User: One arginine in a loop of my target, an RNA-binding S4 domain-containing protein, touches both chains of an antibody Fv.

The target sequence: MTTFYAPTPTHGMRLDKFLWAARFFKSRTCAAGLLKEGRVRVNRRLVDKAHVTVRIGDVLTFPQADRIRVVRVVALDEQRGPAPVAQTLYEDLGGLA

The starting Fv: VH: QVQLQESGPGLVKPSETLSLTCTVSGFLTKKDLYHWVRQAPGKGLEWLGVIFVGGHKFYNTPFTSRLTISVDTSKNQFSLKLSSVTAADTAVYYCAREDDDGSFHWGQGTLVTVSS VL: EIVLTQSPDFQSVTPKEKVTITCRASQSVRSYLHWYQQKPDQSPKLLIKHATELESGIPSRFSGSGSGTDFTLTINSLEAEDAATYYCQQIYLLSDTFGQGTKLEIK

Folding the sequences together gives this model.
Amino acid sequence: MTTFYAPTPTHGMRLDKFLWAARFFKSRTCAAGLLKEGRVRVNRRLVDKAHVTVRIGDVLTFPQADRIRVVRVVALDEQRGPAPVAQTLYEDLGGLA
Amino acid sequence: QVQLQESGPGLVKPSETLSLTCTVSGFLTKKDLYHWVRQAPGKGLEWLGVIFVGGHKFYNTPFTSRLTISVDTSKNQFSLKLSSVTAADTAVYYCAREDDDGSFHWGQGTLVTVSS
Amino acid sequence: EIVLTQSPDFQSVTPKEKVTITCRASQSVRSYLHWYQQKPDQSPKLLIKHATELESGIPSRFSGSGSGTDFTLTINSLEAEDAATYYCQQIYLLSDTFGQGTKLEIK
């Protein structure tokens, strides 16, 4: 059985979809809600629209549960894969020592 | 419109803890980030760290063992403590609010002198 | 850590001349670089955000250019009031860093 998925974006993808595909949130609705609250930054600039385009190299700052996440986008994939694959989409910057 | 004002002792003895408070004239907001930066006399700007209203914080690496930044939302304040100070910690200390564009809005700064 | 190196450290300048200050980053910060002016006993003042965007209220003689690792602040007809120290700041990574500063004095 062939796995069906959308083509990998070459220039960018929607922010709400990226946050969902990377498994930071269980649904795009949760991600969009956070964006409407003005609590997500793309390259230090607050964004409030779910359709904002993110690109490789962008640095995202956002709350998740009880912590603030700071991640760099390293790959784009509109498909929500298993956790190990989702983790390849970003580099976690919040644990710097 | 939002104003920041640093306050605290201007003289601190070596080995003691430097403690400063930044009072924000408006509300501390979860959208903004709150920073401390210092500048030794005649020297450049040195970023110390940042705190989010939820209490999460990030420190400049050389300061991780001595620096504590905290927030008190009920008083619209965030604070700096730097332990085990020496003369090298003499500086003007600025607090700053990072706005929605990532730009700093600075307090006036307060000089802290570390001297016996 | 991203190190920002400014050039020159110091420059004595004549009014009405064009002045150029450079900032080089140790790794790409894309366009995420700010420029500040600081006069003695004052807080830093934002001039240019995101490499090229002139801050509201800043005279048009100031401009910024560059991306990646090489950035330039230009004062296109120096005024006496522009005597100050200028700093670049990267805002690409949360662990902010500043350049060492460039001091301009009037001849």
């Amino acid at each position: 059985m062939t796995t069906f998925y959308a083509p990998t974006p070459t220039h960018g993808m929607r922010l709400d979809k990226f946050l969902w595909a990377a498994r930071f949130f269980k649904s795009r609705t949760c991600a969009a809600g956070l964006l409407k609250e003005g609590r997500v930054r793309v390259n230090r600039r607050l964004v409030d629209k779910a359709h904002v385009t993110v690109r490789i190299g962008d640095v995202l700052t956002f709350p998740q549960a009880d912590r603030i996440r700071v991640v760099r986008v390293v790959a784009l994939d509109e498909q929500r894969g298993p956790a190990p694959v989702a983790q390849t989409l970003y580099e976690d910057l919040g644990g710097l020592a | 419109q939002v104003q920041l004002q640093e306050s605290g002792p201007g003289l601190v003895k070596p080995s003691e803890t430097l403690s400063l408070t930044c009072t924000v004239s408006g509300f501390l907001t979860k959208k903004d980030l709150y920073h401390w930066v210092r500048q030794a006399p005649g020297k450049g700007l040195e970023w110390l760290g940042v705190i989010f209203v939820g209490g999460h914080k990030f420190y400049n690496t050389p300061f991780t063992s001595r620096l504590t930044i905290s927030v008190d939302t009920s008083k619209n304040q965030f604070s700096l403590k730097l332990s085990s100070v020496t003369a090298a910690d003499t500086a003007v200390y600025y607090c700053a609010r990072e706005d929605d564009d990532g730009s700093f809005h600075w307090g006036q700064g307060t000089l802290v002198t570390v001297s016996s | 850590e991203i190190v920002l190196t400014q050039s020159p450290d110091f420059q004595s300048v004549t009014p009405k001349e064009k002045v150029t200050i450079t900032c080089r980053a140790s790794q790409s910060v894309r366009s995420y670089l700010h420029w500040y002016q600081q006069k003695p006993d004052q807080s830093p003042k934002l001039l240019i955000k995101h490499a090229t965007e002139l801050e509201s209220g800043i005279p048009s003689r100031f401009s910024g250019s560059g991306s990646g690792t090489d950035f330039t602040l230009t004062i296109n007809s120096l005024e006496a009031e522009d005597a100050a120290t200028y700093y670049c700041q990267q805002i690409y990574l949360l662990s902010d860093t500043f350049g060492q500063g460039t001091k301009l004095e009037i001849k």

What surrounds that arginine?

Model: Numbering sequentially along each chain, it is target R44. It forms salt bridges with heavy-chain E98 and light-chain D96, while target R41 and R45 also meet acidic side chains. All structures and binding outcomes here are predictions from modeled complexes, not measurements. Each variant is compared with the reference, the best design so far.

User: Imagine the Fv with only light-chain S31N, at a CDR-L1 serine with no lasting target contact. How does its affinity compare?

Model: Predicted affinity is roughly unchanged, so the reference stays. The asparagine makes no lasting contact either, which may explain the tie, although heavy-chain H56 loses a hydrogen bond to the target D66 backbone.

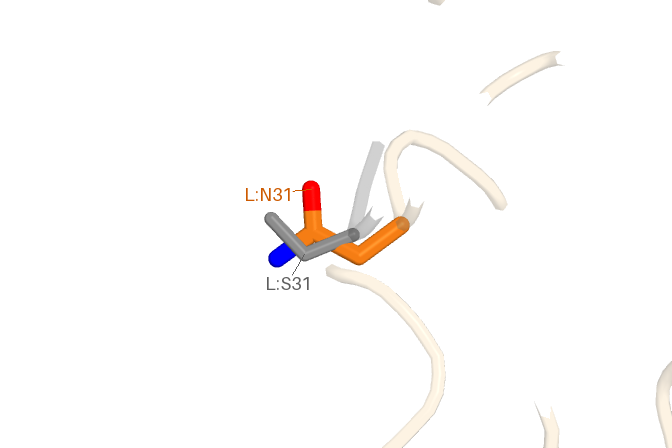
Light-chain S31N, old side chain gray and new orange, with no target residue (otherwise blue) near enough to draw. Dashes in these pictures mark polar contacts in a single prediction; a bond that most other predictions lack is treated as absent in the text.

User: Light-chain E53 in CDR-L2 forms a salt bridge with target R45. Describe how E53T binds.

Model: It is predicted to bind more tightly and becomes the reference. Threonine has no persistent partner, but the light-chain I91 backbone gains a hydrogen bond to target R44. The benefit may therefore be indirect.

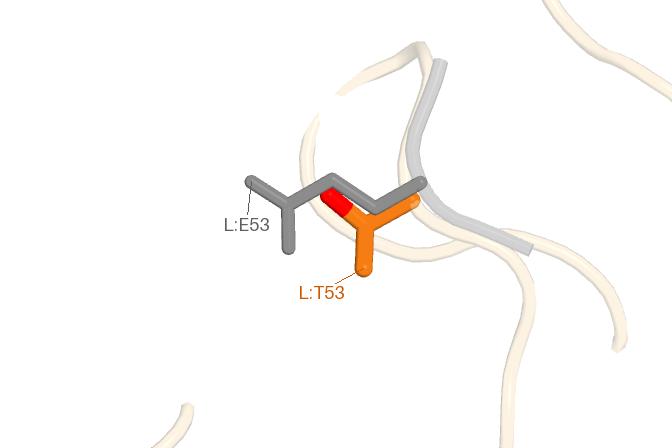
Light-chain E53T, with no target residue in drawing range.

User: Claim: heavy-chain E98W, replacing the CDR-H3 glutamate paired with target R44, is a better binder. Agree or disagree?

Model: Disagree; predicted binding is far worse, and the complex cannot be placed reliably. Tryptophan probably both removes a charge partner for the arginine and crowds it.

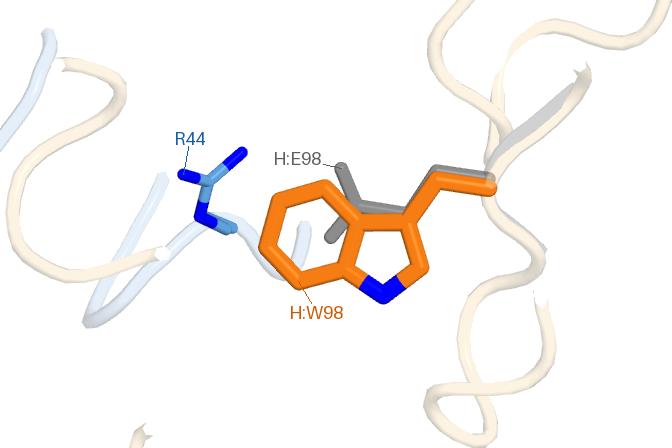
Heavy-chain E98W overlaid on the reference pose, beside target R44.

User: Imagine heavy-chain L33Y + light-chain Q27Y + light-chain R30H. In CDR-H1, L33 grazes target R41 and R44. In CDR-L1, Q27 brushes target R72, while R30 hydrogen-bonds to the target G57 backbone and pairs with target D58. How does affinity compare?

Model: Computed affinity is far lower. Heavy-chain Y33 rests against target R41, T61 and I68, but light-chain Y27 has no stable partner and H30 only skims target G57. Losing the salt bridge may matter, though the three effects cannot be separated.

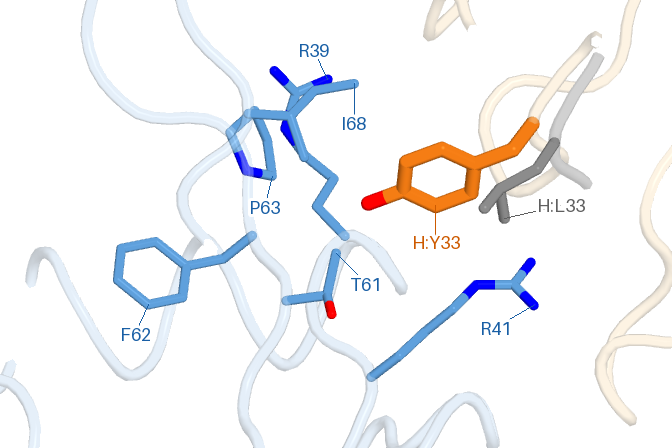
Heavy-chain L33Y among target R39, R41, T61, P63 and I68.

User: Light-chain D96 in CDR-L3 forms a salt bridge with target R44. Describe how D96L binds.

Model: Far more weakly, by prediction, and with no dependable arrangement on the target. Leucine is similar in size to aspartate but uncharged, suggesting that the arginine needs this carboxylate.

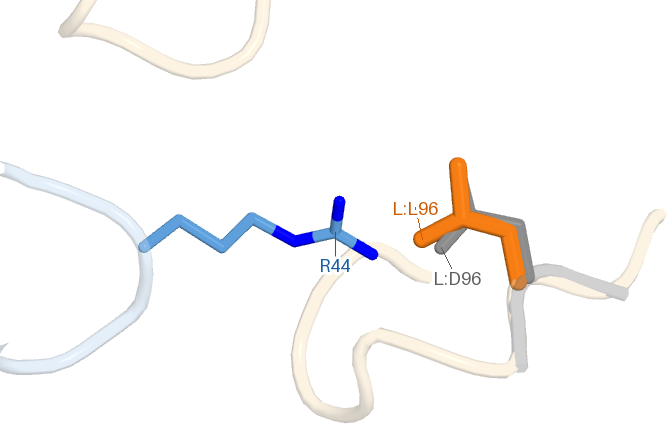
Light-chain D96L overlaid on the reference pose, beside target R44.

User: Claim: heavy-chain F58R + light-chain S31N + light-chain T53E binds better. F58 in CDR-H2 lies against target I68 and V70; neither light-chain residue holds a contact. Agree or disagree?

Model: Agree, it is predicted to bind better, and all three mutations enter the reference. Heavy-chain R58 lies along target V70 and L96 and hydrogen-bonds to the target L93 backbone, while light-chain N31 and E53 stay unengaged. Because T53E restores the starting glutamate, only F58R separates this design from the earlier S31N variant. That points to arginine, probably because it combines a long stem for packing with a polar tip.

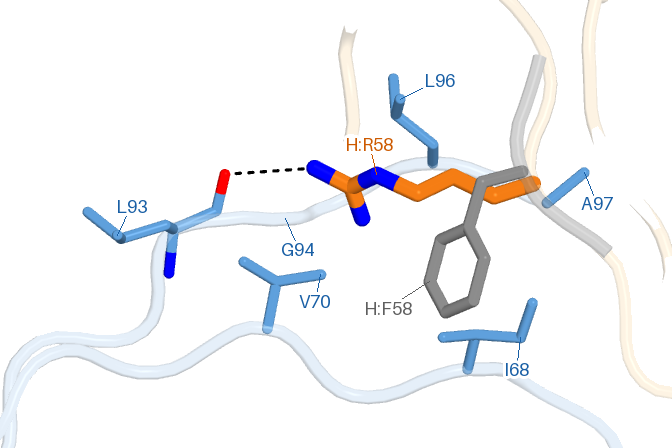
Heavy-chain F58R with target I68, V70, L93 and L96.

User: Imagine only heavy-chain F52V, at a CDR-H2 ring that sits against target I68. How does affinity compare?

Model: Expected affinity is much lower. Valine merely brushes target R41 and seems too short to replace the ring's packing.

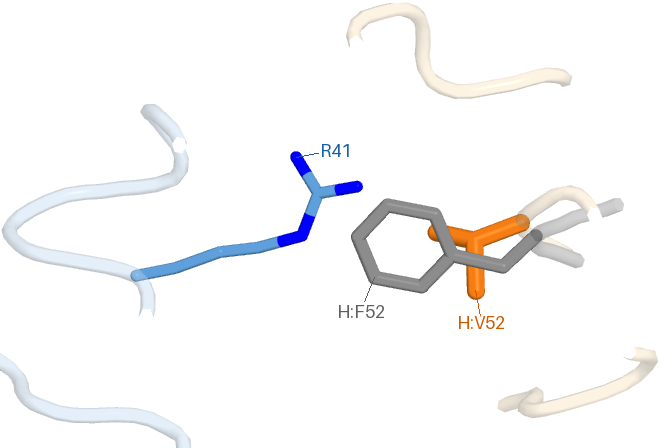
Heavy-chain F52V near target R41.

User: Heavy-chain L33 now rests on target R41. Describe how L33E binds.

Model: It is predicted to bind far more weakly, and its placement is uncertain. An acid beside an arginine looks attractive, but this spot may need nonpolar packing, and burying a charge is costly.

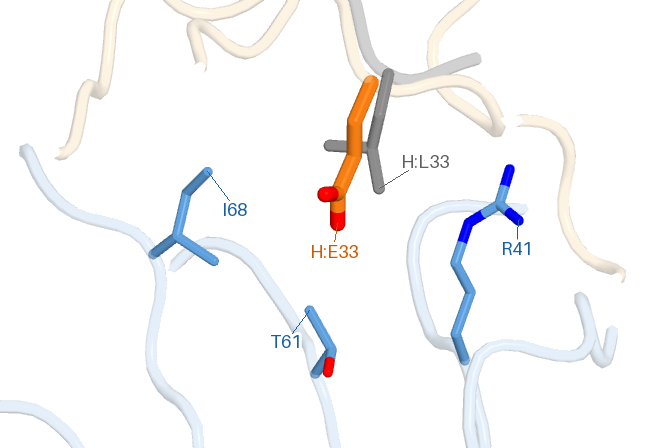
Heavy-chain L33E overlaid on the reference pose, with target R41, T61 and I68.

User: Claim: heavy-chain R58I binds better. The arginine contacts target V70, L96 and the L93 backbone. Agree or disagree?

Model: Disagree; modeled binding is far worse. Isoleucine keeps only target L96, and gains elsewhere, including a hydrogen bond from light-chain Q27 to target R72, do not compensate. Like phenylalanine, it lacks arginine's hydrogen-bonding tip, a likely reason both fare worse.

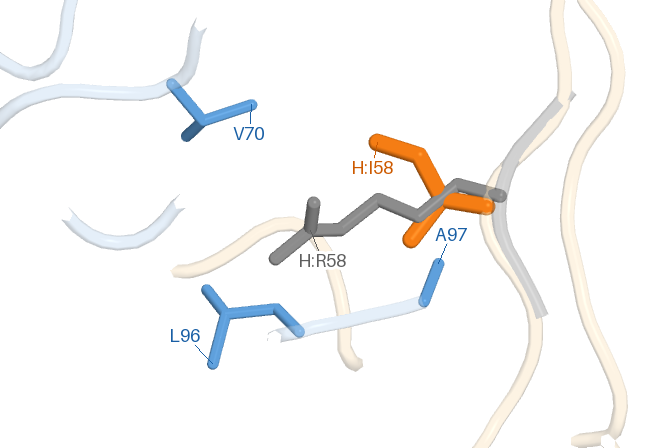
Heavy-chain R58I with target V70, L96 and A97.

User: Imagine heavy-chain L33F, putting a ring where leucine meets target R41. How does affinity compare?

Model: Predicted affinity is lower. Phenylalanine keeps target R41 and reaches T61 and I68, but light-chain L94 loses its packing against target R44. The extra bulk may unsettle the neighboring interface.

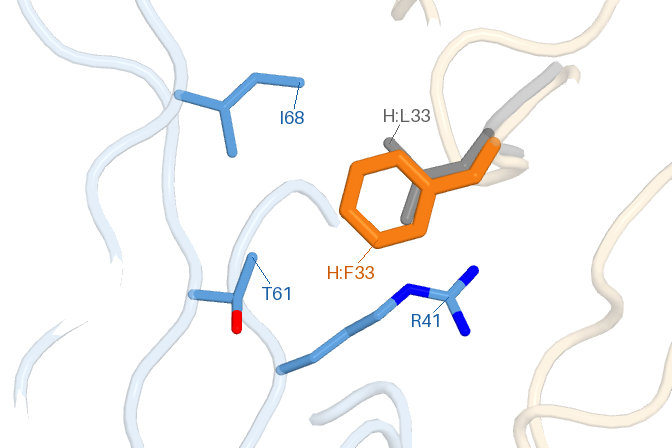
Heavy-chain L33F with target R41, T61 and I68.

User: Heavy-chain E98 now pairs with both target R41 and R44. Describe how E98S binds.

Model: Far more weakly in the predictions, with no trustworthy pose. Since small serine and large tryptophan both fare badly, the missing charge is the likely common cause.

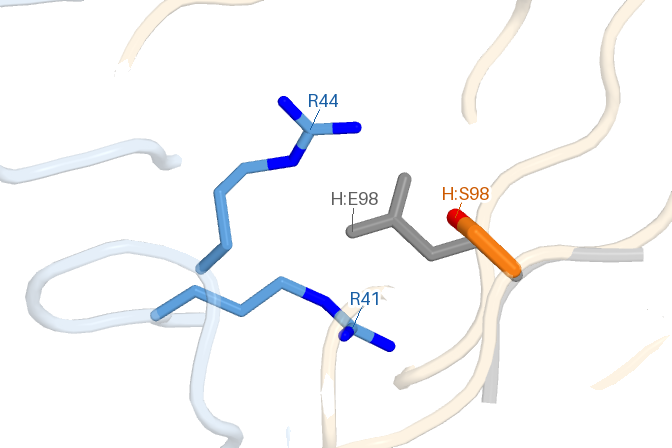
Heavy-chain E98S overlaid on the reference pose, with target R41 and R44.

User: Claim: light-chain Y92M binds better. This CDR-L3 tyrosine covers target V59 and hydrogen-bonds to the target G57 backbone. Agree or disagree?

Model: Disagree; it is computed to bind worse. Methionine still meets target V59 but loses the hydrogen bond. That apparently costs more than is recovered when light-chain H50 and E53 engage target R45.

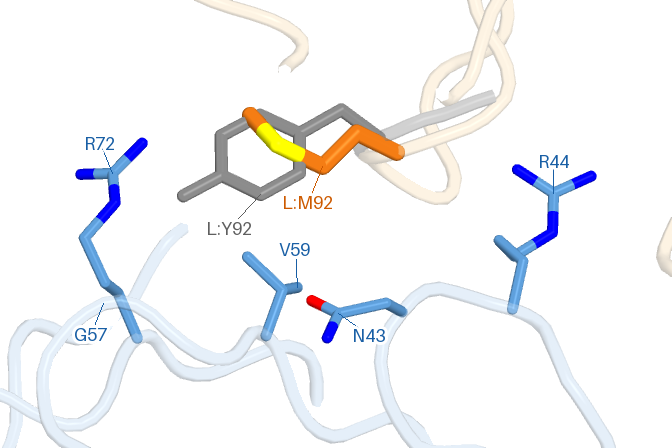
Light-chain Y92M with target G57, V59 and R72.

User: Imagine heavy-chain K30S + heavy-chain H56G + light-chain D96L. K30 in CDR-H1 has no regular partner, H56 in CDR-H2 leans on target R67 and I68, and D96 pairs with target R44. How does affinity compare?

Model: Predicted affinity is far lower, and the geometry is too uncertain to assign contacts. D96L alone causes a large predicted loss, so it could suffice here; the heavy-chain mutations cannot be judged separately.

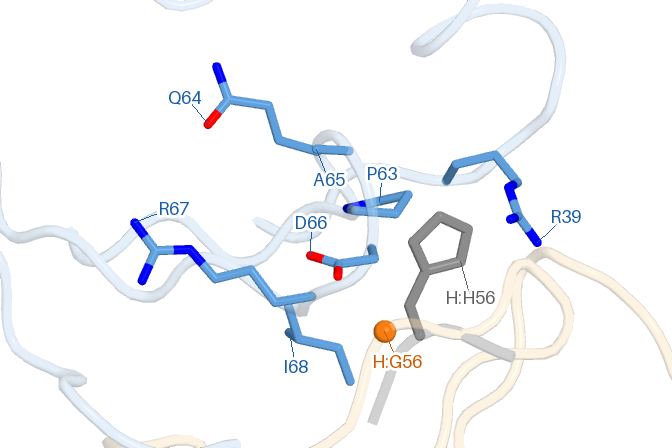
Heavy-chain H56G overlaid on the reference pose, near target D66, R67 and I68.

User: Light-chain L94 in CDR-L3 nestles against target R44 and V70. Describe how L94D binds.

Model: It is expected to bind much more weakly. Aspartate only grazes target V70 and L96, and heavy-chain R58 loses its hydrogen bond to target L93. Despite the nearby arginine, this position seems to need a hydrophobic side chain.

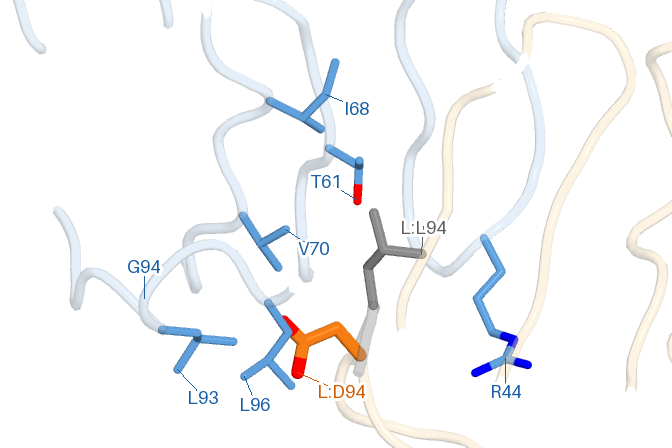
Light-chain L94D with target R44, V70, L93 and L96.

User: Claim: light-chain Y32F binds better. This CDR-L1 tyrosine both presses against target N43 and hydrogen-bonds to it. Agree or disagree?

Model: Agree, predicted binding improves, and this becomes the reference. Phenylalanine keeps the packing without the hydrogen bond. The heavy-chain D100 backbone gains a hydrogen bond to target R45, and light-chain Y92 settles against target G57. Removing the hydroxyl may let the loops seat better.

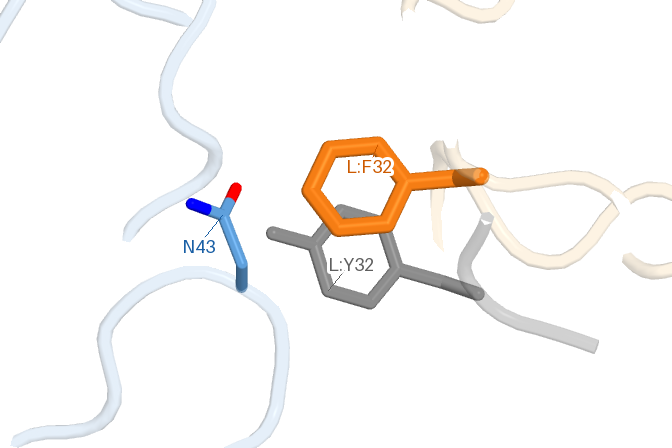
Light-chain Y32F beside target N43.

User: Which design is best overall?

Model: The one carrying heavy-chain F58R + light-chain S31N + light-chain Y32F. It is predicted to bind far better than the start, with a confidently modeled interface.

Its sequence: VH: QVQLQESGPGLVKPSETLSLTCTVSGFLTKKDLYHWVRQAPGKGLEWLGVIFVGGHKRYNTPFTSRLTISVDTSKNQFSLKLSSVTAADTAVYYCAREDDDGSFHWGQGTLVTVSS VL: EIVLTQSPDFQSVTPKEKVTITCRASQSVRNFLHWYQQKPDQSPKLLIKHATELESGIPSRFSGSGSGTDFTLTINSLEAEDAATYYCQQIYLLSDTFGQGTKLEIK

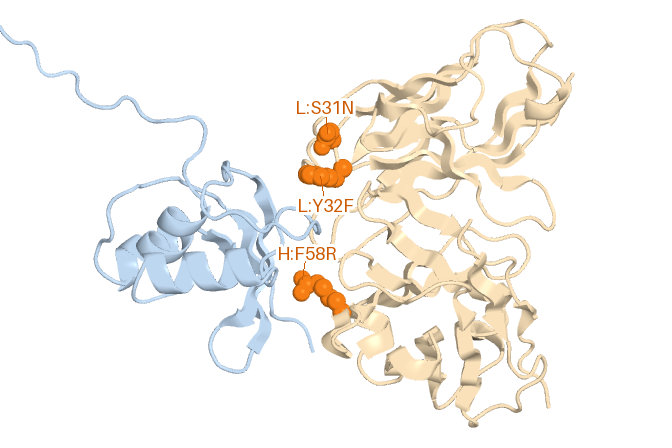
The whole complex, target pale blue and binder pale orange, with side chains that differ from the start as orange spheres.

User: What does this target want from a binder?

Model: The predictions favor acids at heavy-chain 98 and light-chain 96 to pair with target R44, flanked by leucines at heavy-chain 33 and light-chain 94. In CDR-H2, they favor an aromatic ring at heavy-chain 52 and arginine at 58, reaching the backbone of target L93 and G94. On the light chain, they favor phenylalanine at 32 against target N43 and tyrosine at 92 bonding to target G57. Light-chain R30 pairs with target D58, though no variant isolates its contribution.

The predictions argue against removing either central acid, turning the flanking leucines into acids, shrinking heavy-chain 52 or putting a ring at heavy-chain 33. Even on this arginine-rich surface, negative charge appears to help only in particular places.